Substitutions in a minibinder modelled against a deazaflavin-dependent oxidoreductase

The starting design is an 89-residue helical minibinder that rests mainly through its third and fifth helices on the target, a nitroreductase family deazaflavin-dependent oxidoreductase from the Terrabacteria group. Binding has not been measured, and all structures and outcomes here are computed predictions.

Target sequence: MKVEIPPKGTRGAGMPPMPSWLMRGGLSIFMGALRLSGGRMKMGGVPLLILTTVGARSGHTRKVPLTWFPDNPAAADRWLVVASLAGAPNHPNWFYNLAHNPDKVWIEVGRRTLKVRPQTLNGAEREEAYRRVVAAYPGYGGYEQTTDRLIPVVRLIAE

Starting binder sequence: MEPKTMKEAFLYAVDNNMSPEEIAEKFGKTLADDQLAMVMIFAFVAKGYPAQREAFEEMAEKSDSSPEGDQETGLLFFDMLAEDADKDN

The two are predicted to dock like this:
């Protein structure tokens, strides 16, 4: 199983720095709310999952919430996630973790916890998937104008 | 008047130093789940980092303005949370 890492960009959005302990507290609040909803909570109408990866350098388990999108054709054992990071020049850390430890990836979706295999979409398949994401959620279209990096689209496949 | 929008709920929560539990109890039937979660977190962060209050207020106002604004706000918010929490030091 291979997860290719495209080059990072040279242009993109910046975010104001914040103390990490405040953001960790915020994340804990969010994870609690998502789990209490039985995984039914959506963000802007987009369904959510919790991705678990293993840190590329530290080896520590990391959990992040992500929006997910149906594959084409849609299937109950597959989810697409987009490494948009609001159009930042670097890929999000979860994508690097997933690429370095592709055999150690899990999701929590609904009330299910599943081990998954990641597959980065390439070429025409990636372009078609990204177009579908933007058609459903136009905010993702702006990210490609904001950054010069190729934003990865990753298929997660239940084991 | 009782706060009814995400922006009003956020400002009320900050002004009254509300806990996440208090925010959920007071606004849980007023706000959509995603807006409620954002208010809980915006209020928590604004208490510890007051410089961000105006930025969060603007984000809340954008979320209130349209379904597209709500979606854009949520996507930005997720990227903030995911990147910081996923740092591999």
């Amino acid at each position: 199983m291979k997860v290719e890492i495209p080059p990072k960009g040279t242009r993109g959005a910046g975010m104001p720095p914040m103390p990490s302990w405040l953001m960790r507290g915020g994340l804990s609040i969010f994870m609690g709310a998502l789990r209490l909803s039985g995984g039914r909570m959506k963000m802007g109408g987009v369904p959510l999952l919790i991705l678990t990866t293993v840190g590329a350098r530290s080896g520590h388990t990391r959990k992040v919430p992500l929006t997910w999108f149906p594959d084409n054709p849609a299937a109950a054992d597959r989810w697409l996630v987009v490494a948009s990071l609001a159009g930042a020049p670097n890929h999000p850390n979860w994508f690097y973790n997933l690429a370095h430890n592709p055999d150690k990836v899990w999701i929590e979706v609904g009330r299910r916890t599943l081990k998954v295999r990641p597959q980065t979409l390439n070429g025409a398949e990636r372009e078609e998937a990204y177009r579908r994401v933007v058609a459903a959620y136009p905010g993702y279209g702006g990210y490609e104008q904001t950054t010069d990096r190729l934003i990865p689209v990753v298929r997660l496949i239940a084991e | 008047m009782e706060p009814k929008t995400m922006k009003e709920a956020f400002l009320y929560a900050v002004d009254n130093n509300m806990s996440p539990e208090e925010i959920a109890e007071k606004f849980g039937k007023t706000l959509a789940d995603d807006q409620l979660a954002m208010v809980m977190i915006f209020a928590f962060v604004a208490k510890g980092y007051p410089a961000q209050r105006e930025a969060f207020e603007e984000m809340a106002e954008k979320s209130d303005s349209s379904p597209e604004g709500d979606q854009e706000t949520g996507l930005l918010f997720f990227d903030m949370l995911a990147e910081d929490a996923d740092k591999d030091n």

On binder helix 3, Ala37, Met40, Ile41 and Phe44 cover a largely nonpolar target helix bearing Leu22, Gly26, Ile29 and Phe30. Binder helix 5 sets Leu75 against target Tyr140 and Tyr143, and places Phe78 and Leu81 in hydrophobic patches around target Phe30. The binder's acidic C-terminal stretch forms several hydrogen bonds with the target. Each trial alters the best design so far, called the parent, and is compared with it.

In trial 1, predicted binding by the Y49T variant trails that of the parent. Binder Tyr49 reaches from a loop to target Met18, Pro19 and Leu22. Threonine is shorter and β-branched, and may suit this loop poorly, but the variant cannot be placed reliably on the target, so the cause is uncertain. Tyr49 stays.

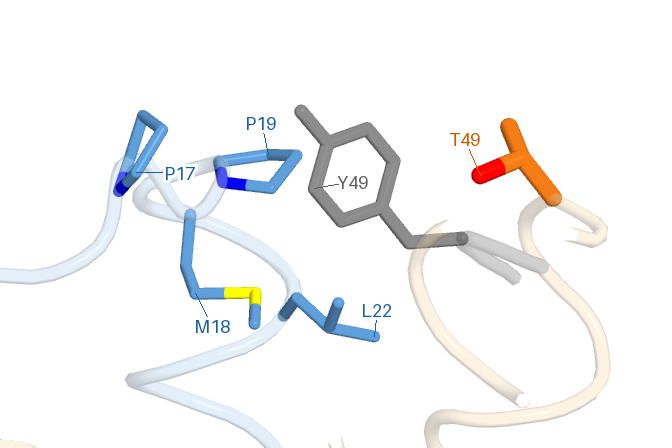
Y49T beside target Pro17, Met18, Pro19 and Leu22, with the old side chain gray, the new one orange and target residues blue. Each close-up shows one of several predicted models, with close polar atoms joined by dashes; a bond that most other predictions lack is treated as absent in the text.

In trial 2, the binder bearing D86M is predicted to engage the target about as tightly as the parent does. Asp86, at the end of binder helix 5, hydrogen-bonds to target Asn97 and the Trp94 backbone. Methionine forfeits these bonds, keeps contact with target Val64, Asn93 and Trp94, and extends to Thr53, Arg62 and Lys63. Wider packing plausibly offsets the lost polar bonds, and the parent is retained.

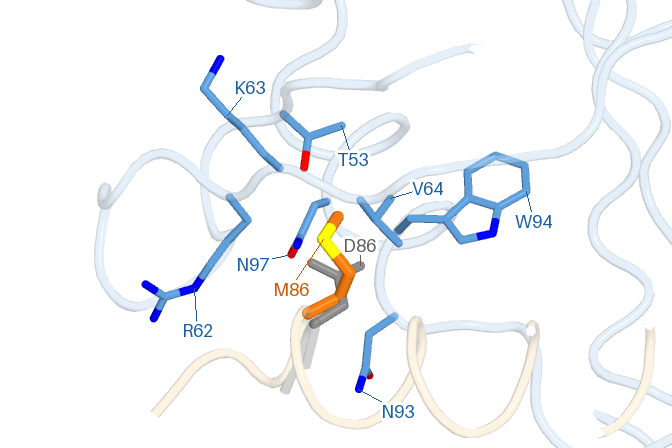
D86M among target Thr53, Arg62, Lys63, Val64, Asn93, Trp94 and Asn97.

In trial 3, F56M/D88I has a roughly neutral influence on modelled binding. Position 56 in binder helix 4 only grazes target Met18 with either side chain. In the binder's tail, isoleucine gives up the salt bridge from Asp88 to target Arg62 and the hydrogen bonds to target Ala56, Arg57 and Ser58. This suggests that the tail's polar contacts are worth little, although compensation by F56M cannot be excluded. Neither substitution is kept.

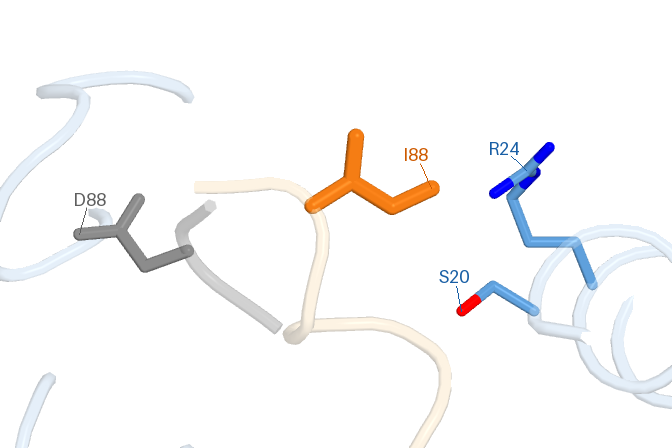
D88I near target Ser20 and Arg24, with the parent superimposed on the variant's pose.

Trial 4 changes the binder by Y49E, with no net effect on predicted binding. Glutamate only brushes target Pro19 and Leu22, where tyrosine lies against both and against Met18. The ring thus appears dispensable, and its loss alone is unlikely to explain the result with threonine. The parent stands.

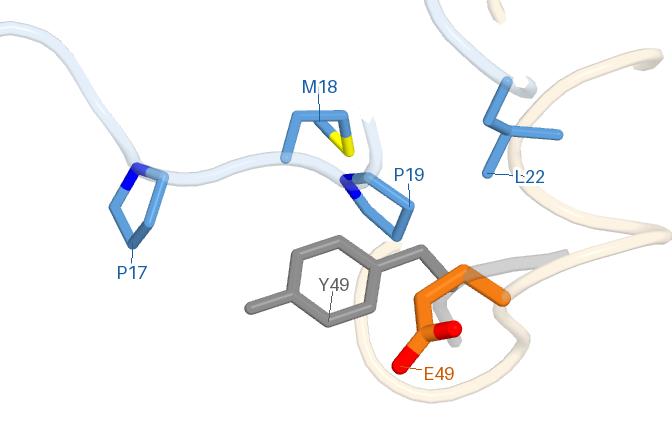
Y49E beside target Pro17, Met18, Pro19 and Leu22.

In trial 5, computed binding by the Q52I/L81H variant falls below that of the parent. Gln52 in binder helix 4 touches target Met18, while Leu81 in helix 5 fits against target Met23, Gly26, Leu27 and Phe30. The variant yields no dependable bound structure. A polar imidazole in that nonpolar patch is a plausible cause, but its effect cannot be separated from that of Q52I. Both are dropped.

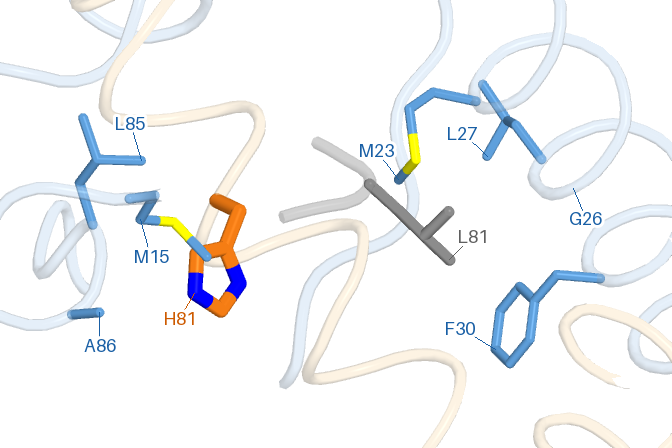
L81H overlaid on the parent's pose, near target Met23, Gly26, Leu27 and Phe30.

In trial 6, the binder bearing D84L/A85F is expected to hold the target about as tightly as the parent does. Both sites lie in binder helix 5. Leu84 keeps contact with target Met23 but loses the aspartate's hydrogen bond to target Ser20, while Phe85 adds target Val64 to the alanine's contact with target Leu27. Binder Ala82 meanwhile leaves Val64, so the packing may simply be redistributed. The parent is unchanged.

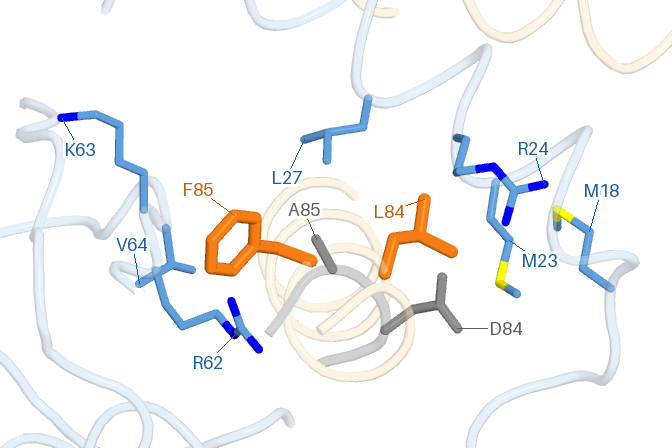
D84L/A85F with target Met23, Arg24, Leu27 and Val64.

In trial 7, F56D disfavors predicted binding. Binder Phe56 makes only glancing contact with target Met18, and no reliable complex is obtained with aspartate, so the contacts do not explain the loss. Since methionine is tolerated here alongside D88I, the position may need a nonpolar side chain to support the binder's own fold. Phe56 is retained.

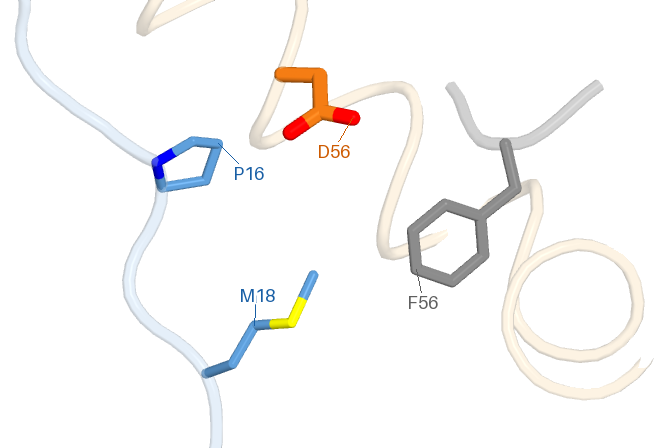
F56D overlaid on the parent's pose, near target Pro16 and Met18.

Trial 8 introduces F77S, and the predicted consequence is impaired binding. Phe77 in binder helix 5 only skims target Phe30, and the variant's placement is too uncertain to interpret. A small polar side chain could weaken the helix or its packing within the binder, though the interface does not establish this. The substitution is discarded.

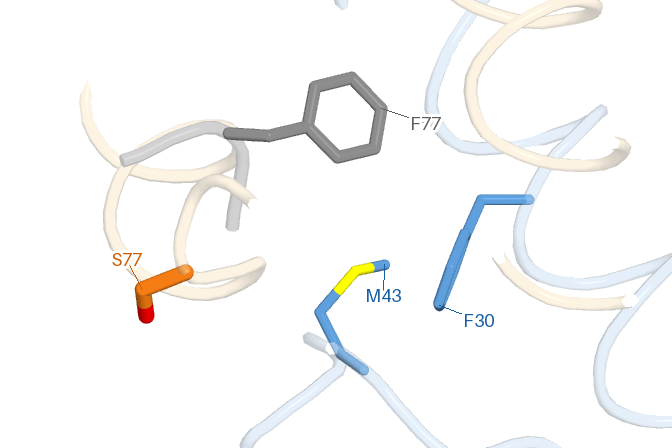
F77S overlaid on the parent's pose, near target Phe30 and Met43.

In trial 9, predicted binding by the F78L/D79E variant far surpasses that of the parent. In binder helix 5, Leu78 keeps the phenylalanine's contacts with target Phe30, Met43, Leu48 and Pro65 but no longer reaches Thr67. Binder Glu79 stays against target Leu85 and loses the aspartate's packing and backbone hydrogen bond at target Ala86. Elsewhere, binder Val45, Phe77 and Glu83 gain packing against target Leu22, Phe30 and Asn93, respectively. The smaller leucine may let the binder settle more closely, but neither substitution is tested alone. This variant becomes the parent.

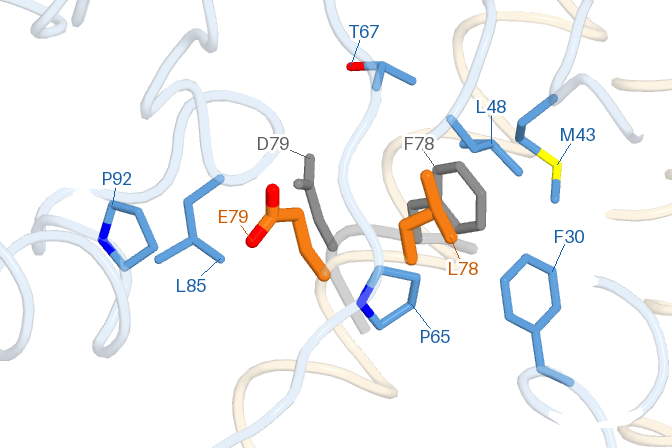
F78L/D79E with target Phe30, Met43, Leu48, Pro65, Thr67 and Leu85.

In trial 10, the binder bearing D84Y is predicted to engage the target more tightly than the parent does. In this parent, binder Asp84 rests only on target Met23. Tyrosine also spreads along the target loop from Met15 to Met18 and hydrogen-bonds to the Met15 and Pro16 backbone, while its own backbone bonds to target Ser20. A ring tipped with a hydroxyl probably suits a loop that offers methionine and proline surfaces alongside free backbone groups. D84Y is carried forward.

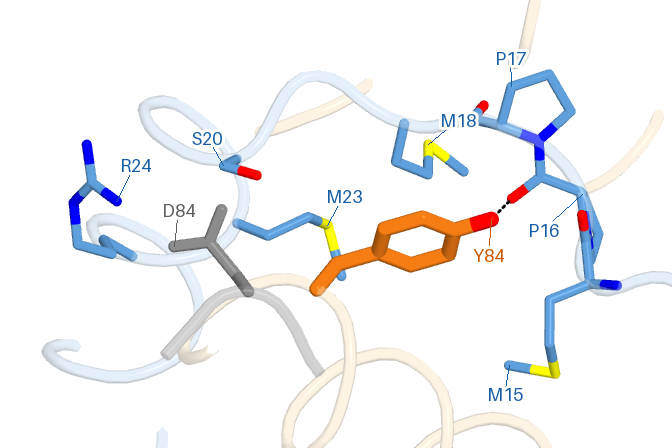
D84Y with target Met15, Pro16, Pro17, Met18, Ser20 and Met23.

In trial 11, F44K in binder helix 3 disfavors modelled binding. Phenylalanine covers target Leu22, Gly25, Gly26 and Ile29, where the glycines leave a flat surface suited to a ring. Lysine retains only Leu22, and binder Met40 and Ile41 lose contact with target Ile29 and Phe30, respectively. Gains elsewhere, including binder Tyr49 against target Trp21, apparently do not compensate. Phe44 stays.

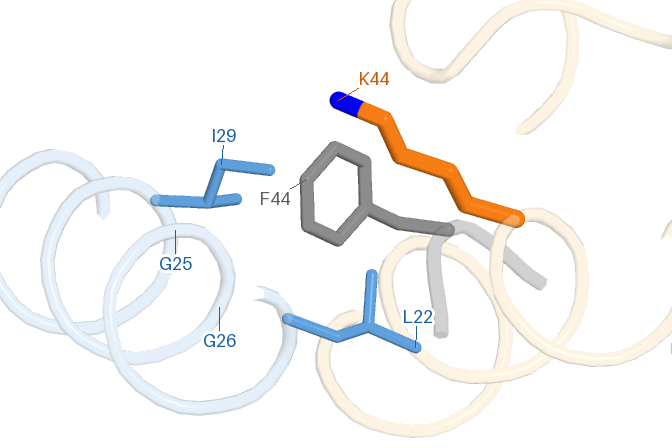
F44K facing target Leu22, Gly25, Gly26 and Ile29.

Trial 12 changes the binder by I41V, and enhanced binding is predicted to follow. Valine, one carbon smaller, touches the same target Gly26, Ile29 and Phe30 from binder helix 3. Binder Met80 loses target Met18, and binder Tyr84 loses its backbone bond to target Ser20. The contacts do not account for the gain, though a shorter side chain might fit more easily between the helices. I41V joins the parent.

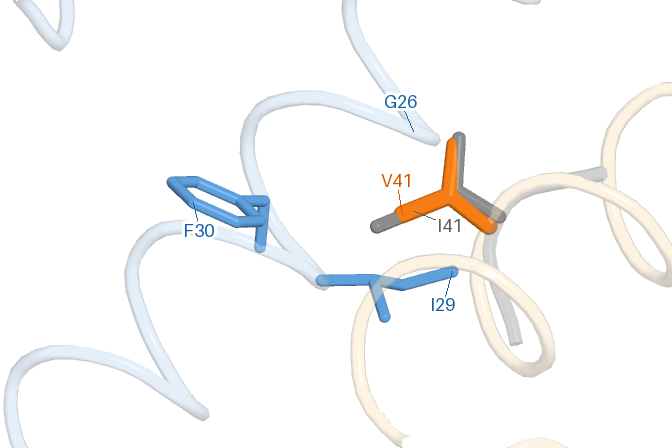
I41V facing target Gly26, Ile29 and Phe30.

In trial 13, computed binding by the E79D/E83Y variant exceeds that of the parent. By this stage binder Glu79 hydrogen-bonds to target Ser84 and the backbone of Leu85 and Ala86, and the restored aspartate does the same. Binder Tyr83 keeps contact with target Leu85 and trades the glutamate's interactions with target Asn93 for packing against target Met15. Among other shifts, binder Gln52 gains a hydrogen bond to the target Pro17 backbone and binder Met80 regains target Met18. Better coverage of this loop may underlie the gain, but the two substitutions are not separated. Both are adopted.

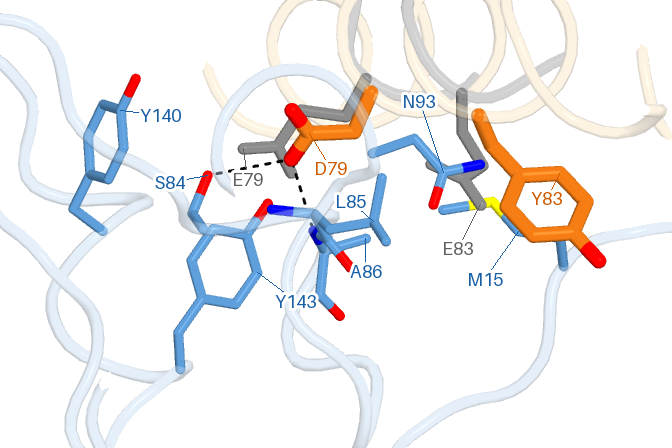
E79D/E83Y with target Met15, Ser84, Leu85, Ala86 and Asn93.

In trial 14, the binder bearing L75W/L81S is expected to engage the target less tightly than the parent does. In binder helix 5, Trp75 retains target Tyr137, Gly139 and Tyr140 but loses Tyr143. Binder Ser81 touches only target Leu27, giving up Met23 and Phe30. Together with trial 5, this suggests that position 81 needs a nonpolar side chain, although both trials include a second substitution. The pair is rejected.

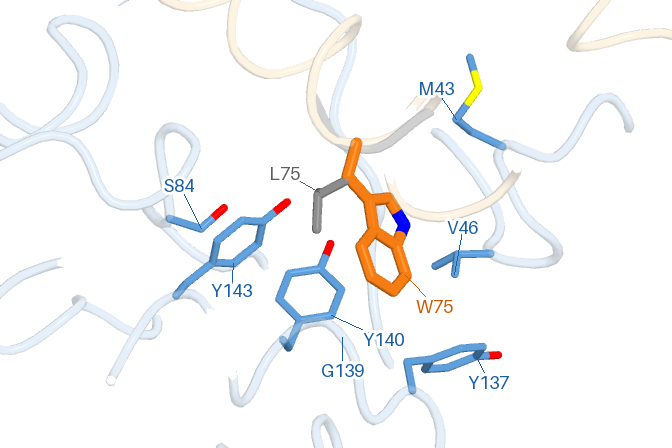
L75W among target Tyr137, Gly139, Tyr140 and Tyr143.

In trial 15, A37M in binder helix 3 works against predicted binding. Methionine preserves the alanine's contacts with target Phe30 and Met41 and adds target Ala33, so no lost contact explains the result. The longer chain may crowd a closely fitted site or pay a cost for being immobilized. Ala37 is kept.

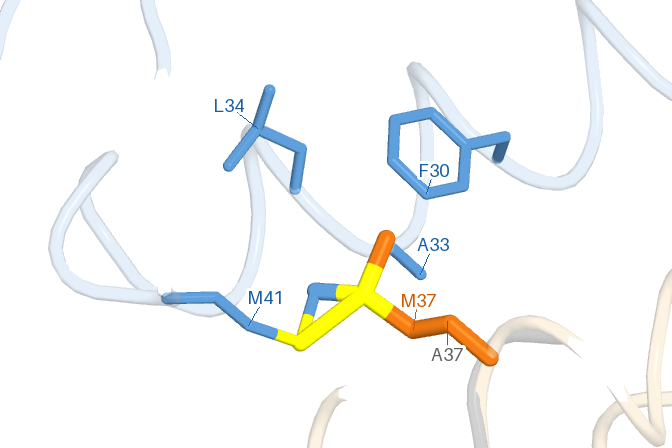
A37M with target Phe30, Ala33, Leu34 and Met41.

Trial 16 introduces D34L, and the modelled result is weaker binding. Asp34 in binder helix 3 lies against target Met43 and hydrogen-bonds to the Gly44 backbone. Leucine adds contact with target Phe30 and Met41 but cannot form that bond. Binder Gln71 also loses its bond to target Gly44, and binder Met38 and Phe77 lose target Met43. The aspartate probably helps to position this target loop for several partners, and it is retained.

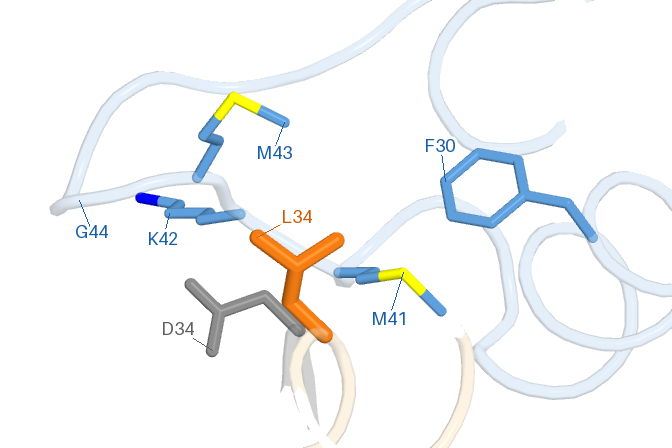
D34L with target Phe30, Met41, Lys42, Met43 and Gly44.

In trial 17, predicted binding by the Q71S variant resembles that of the parent. Serine, early in binder helix 5, keeps the contacts with target Tyr137 and hydrogen-bonds to the backbone of target Gly139 instead of Gly44. Binder Gln52 loses its bond to target Pro17. One polar attachment at position 71 seems able to replace another, and the parent stands.

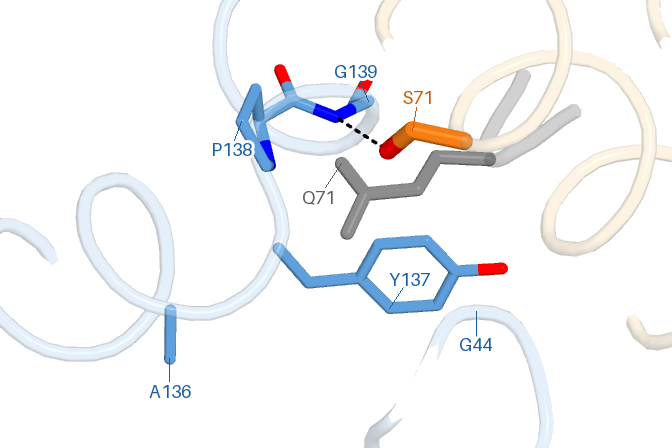
Q71S with target Gly44, Tyr137, Pro138 and Gly139.

The best design overall is the variant from trial 13, which is predicted to bind far better than the start and has a confidently modelled interface. It carries I41V/F78L/E83Y/D84Y, position 79 having returned to aspartate.

Final binder sequence: MEPKTMKEAFLYAVDNNMSPEEIAEKFGKTLADDQLAMVMVFAFVAKGYPAQREAFEEMAEKSDSSPEGDQETGLLFLDMLAYYADKDN

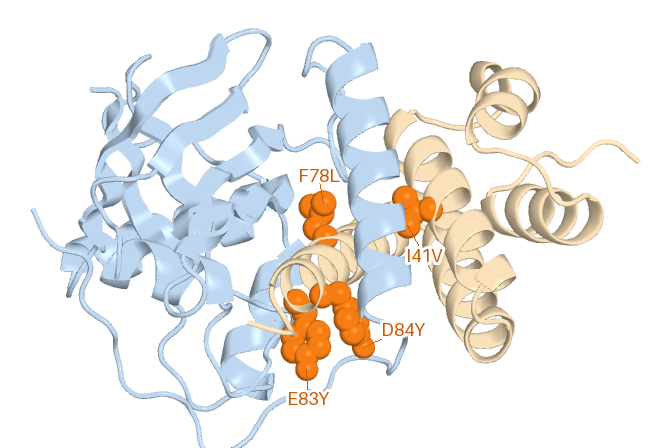
The final complex, with the target pale blue, the binder pale orange and the side chains that differ from the start as orange spheres.

The predictions favor a binder that meets the hydrophobic surface around target Phe30 with compact nonpolar side chains, as Ala37, Val41, Leu78 and Leu81 do. They favor aromatic rings over flatter or more open surfaces, with binder Phe44 across target Gly25 and Gly26, and binder Tyr84, probably aided by Tyr83, along the target loop from Met15 to Met18. Binder Leu75 covers the tyrosines around target Gly139, while binder Asp34 and an acidic residue at 79 supply hydrogen bonds to target loop backbone. Binder positions 71, 86 and 88 appear more permissive, and 49 accepts glutamate but not threonine. The predictions argue against extra bulk at binder positions 37 and 41, lysine at 44, leucine at 34 and probably polar residues at 81. They also disfavor small polar replacements for binder Phe56 and Phe77, even where these rings make little contact with the target.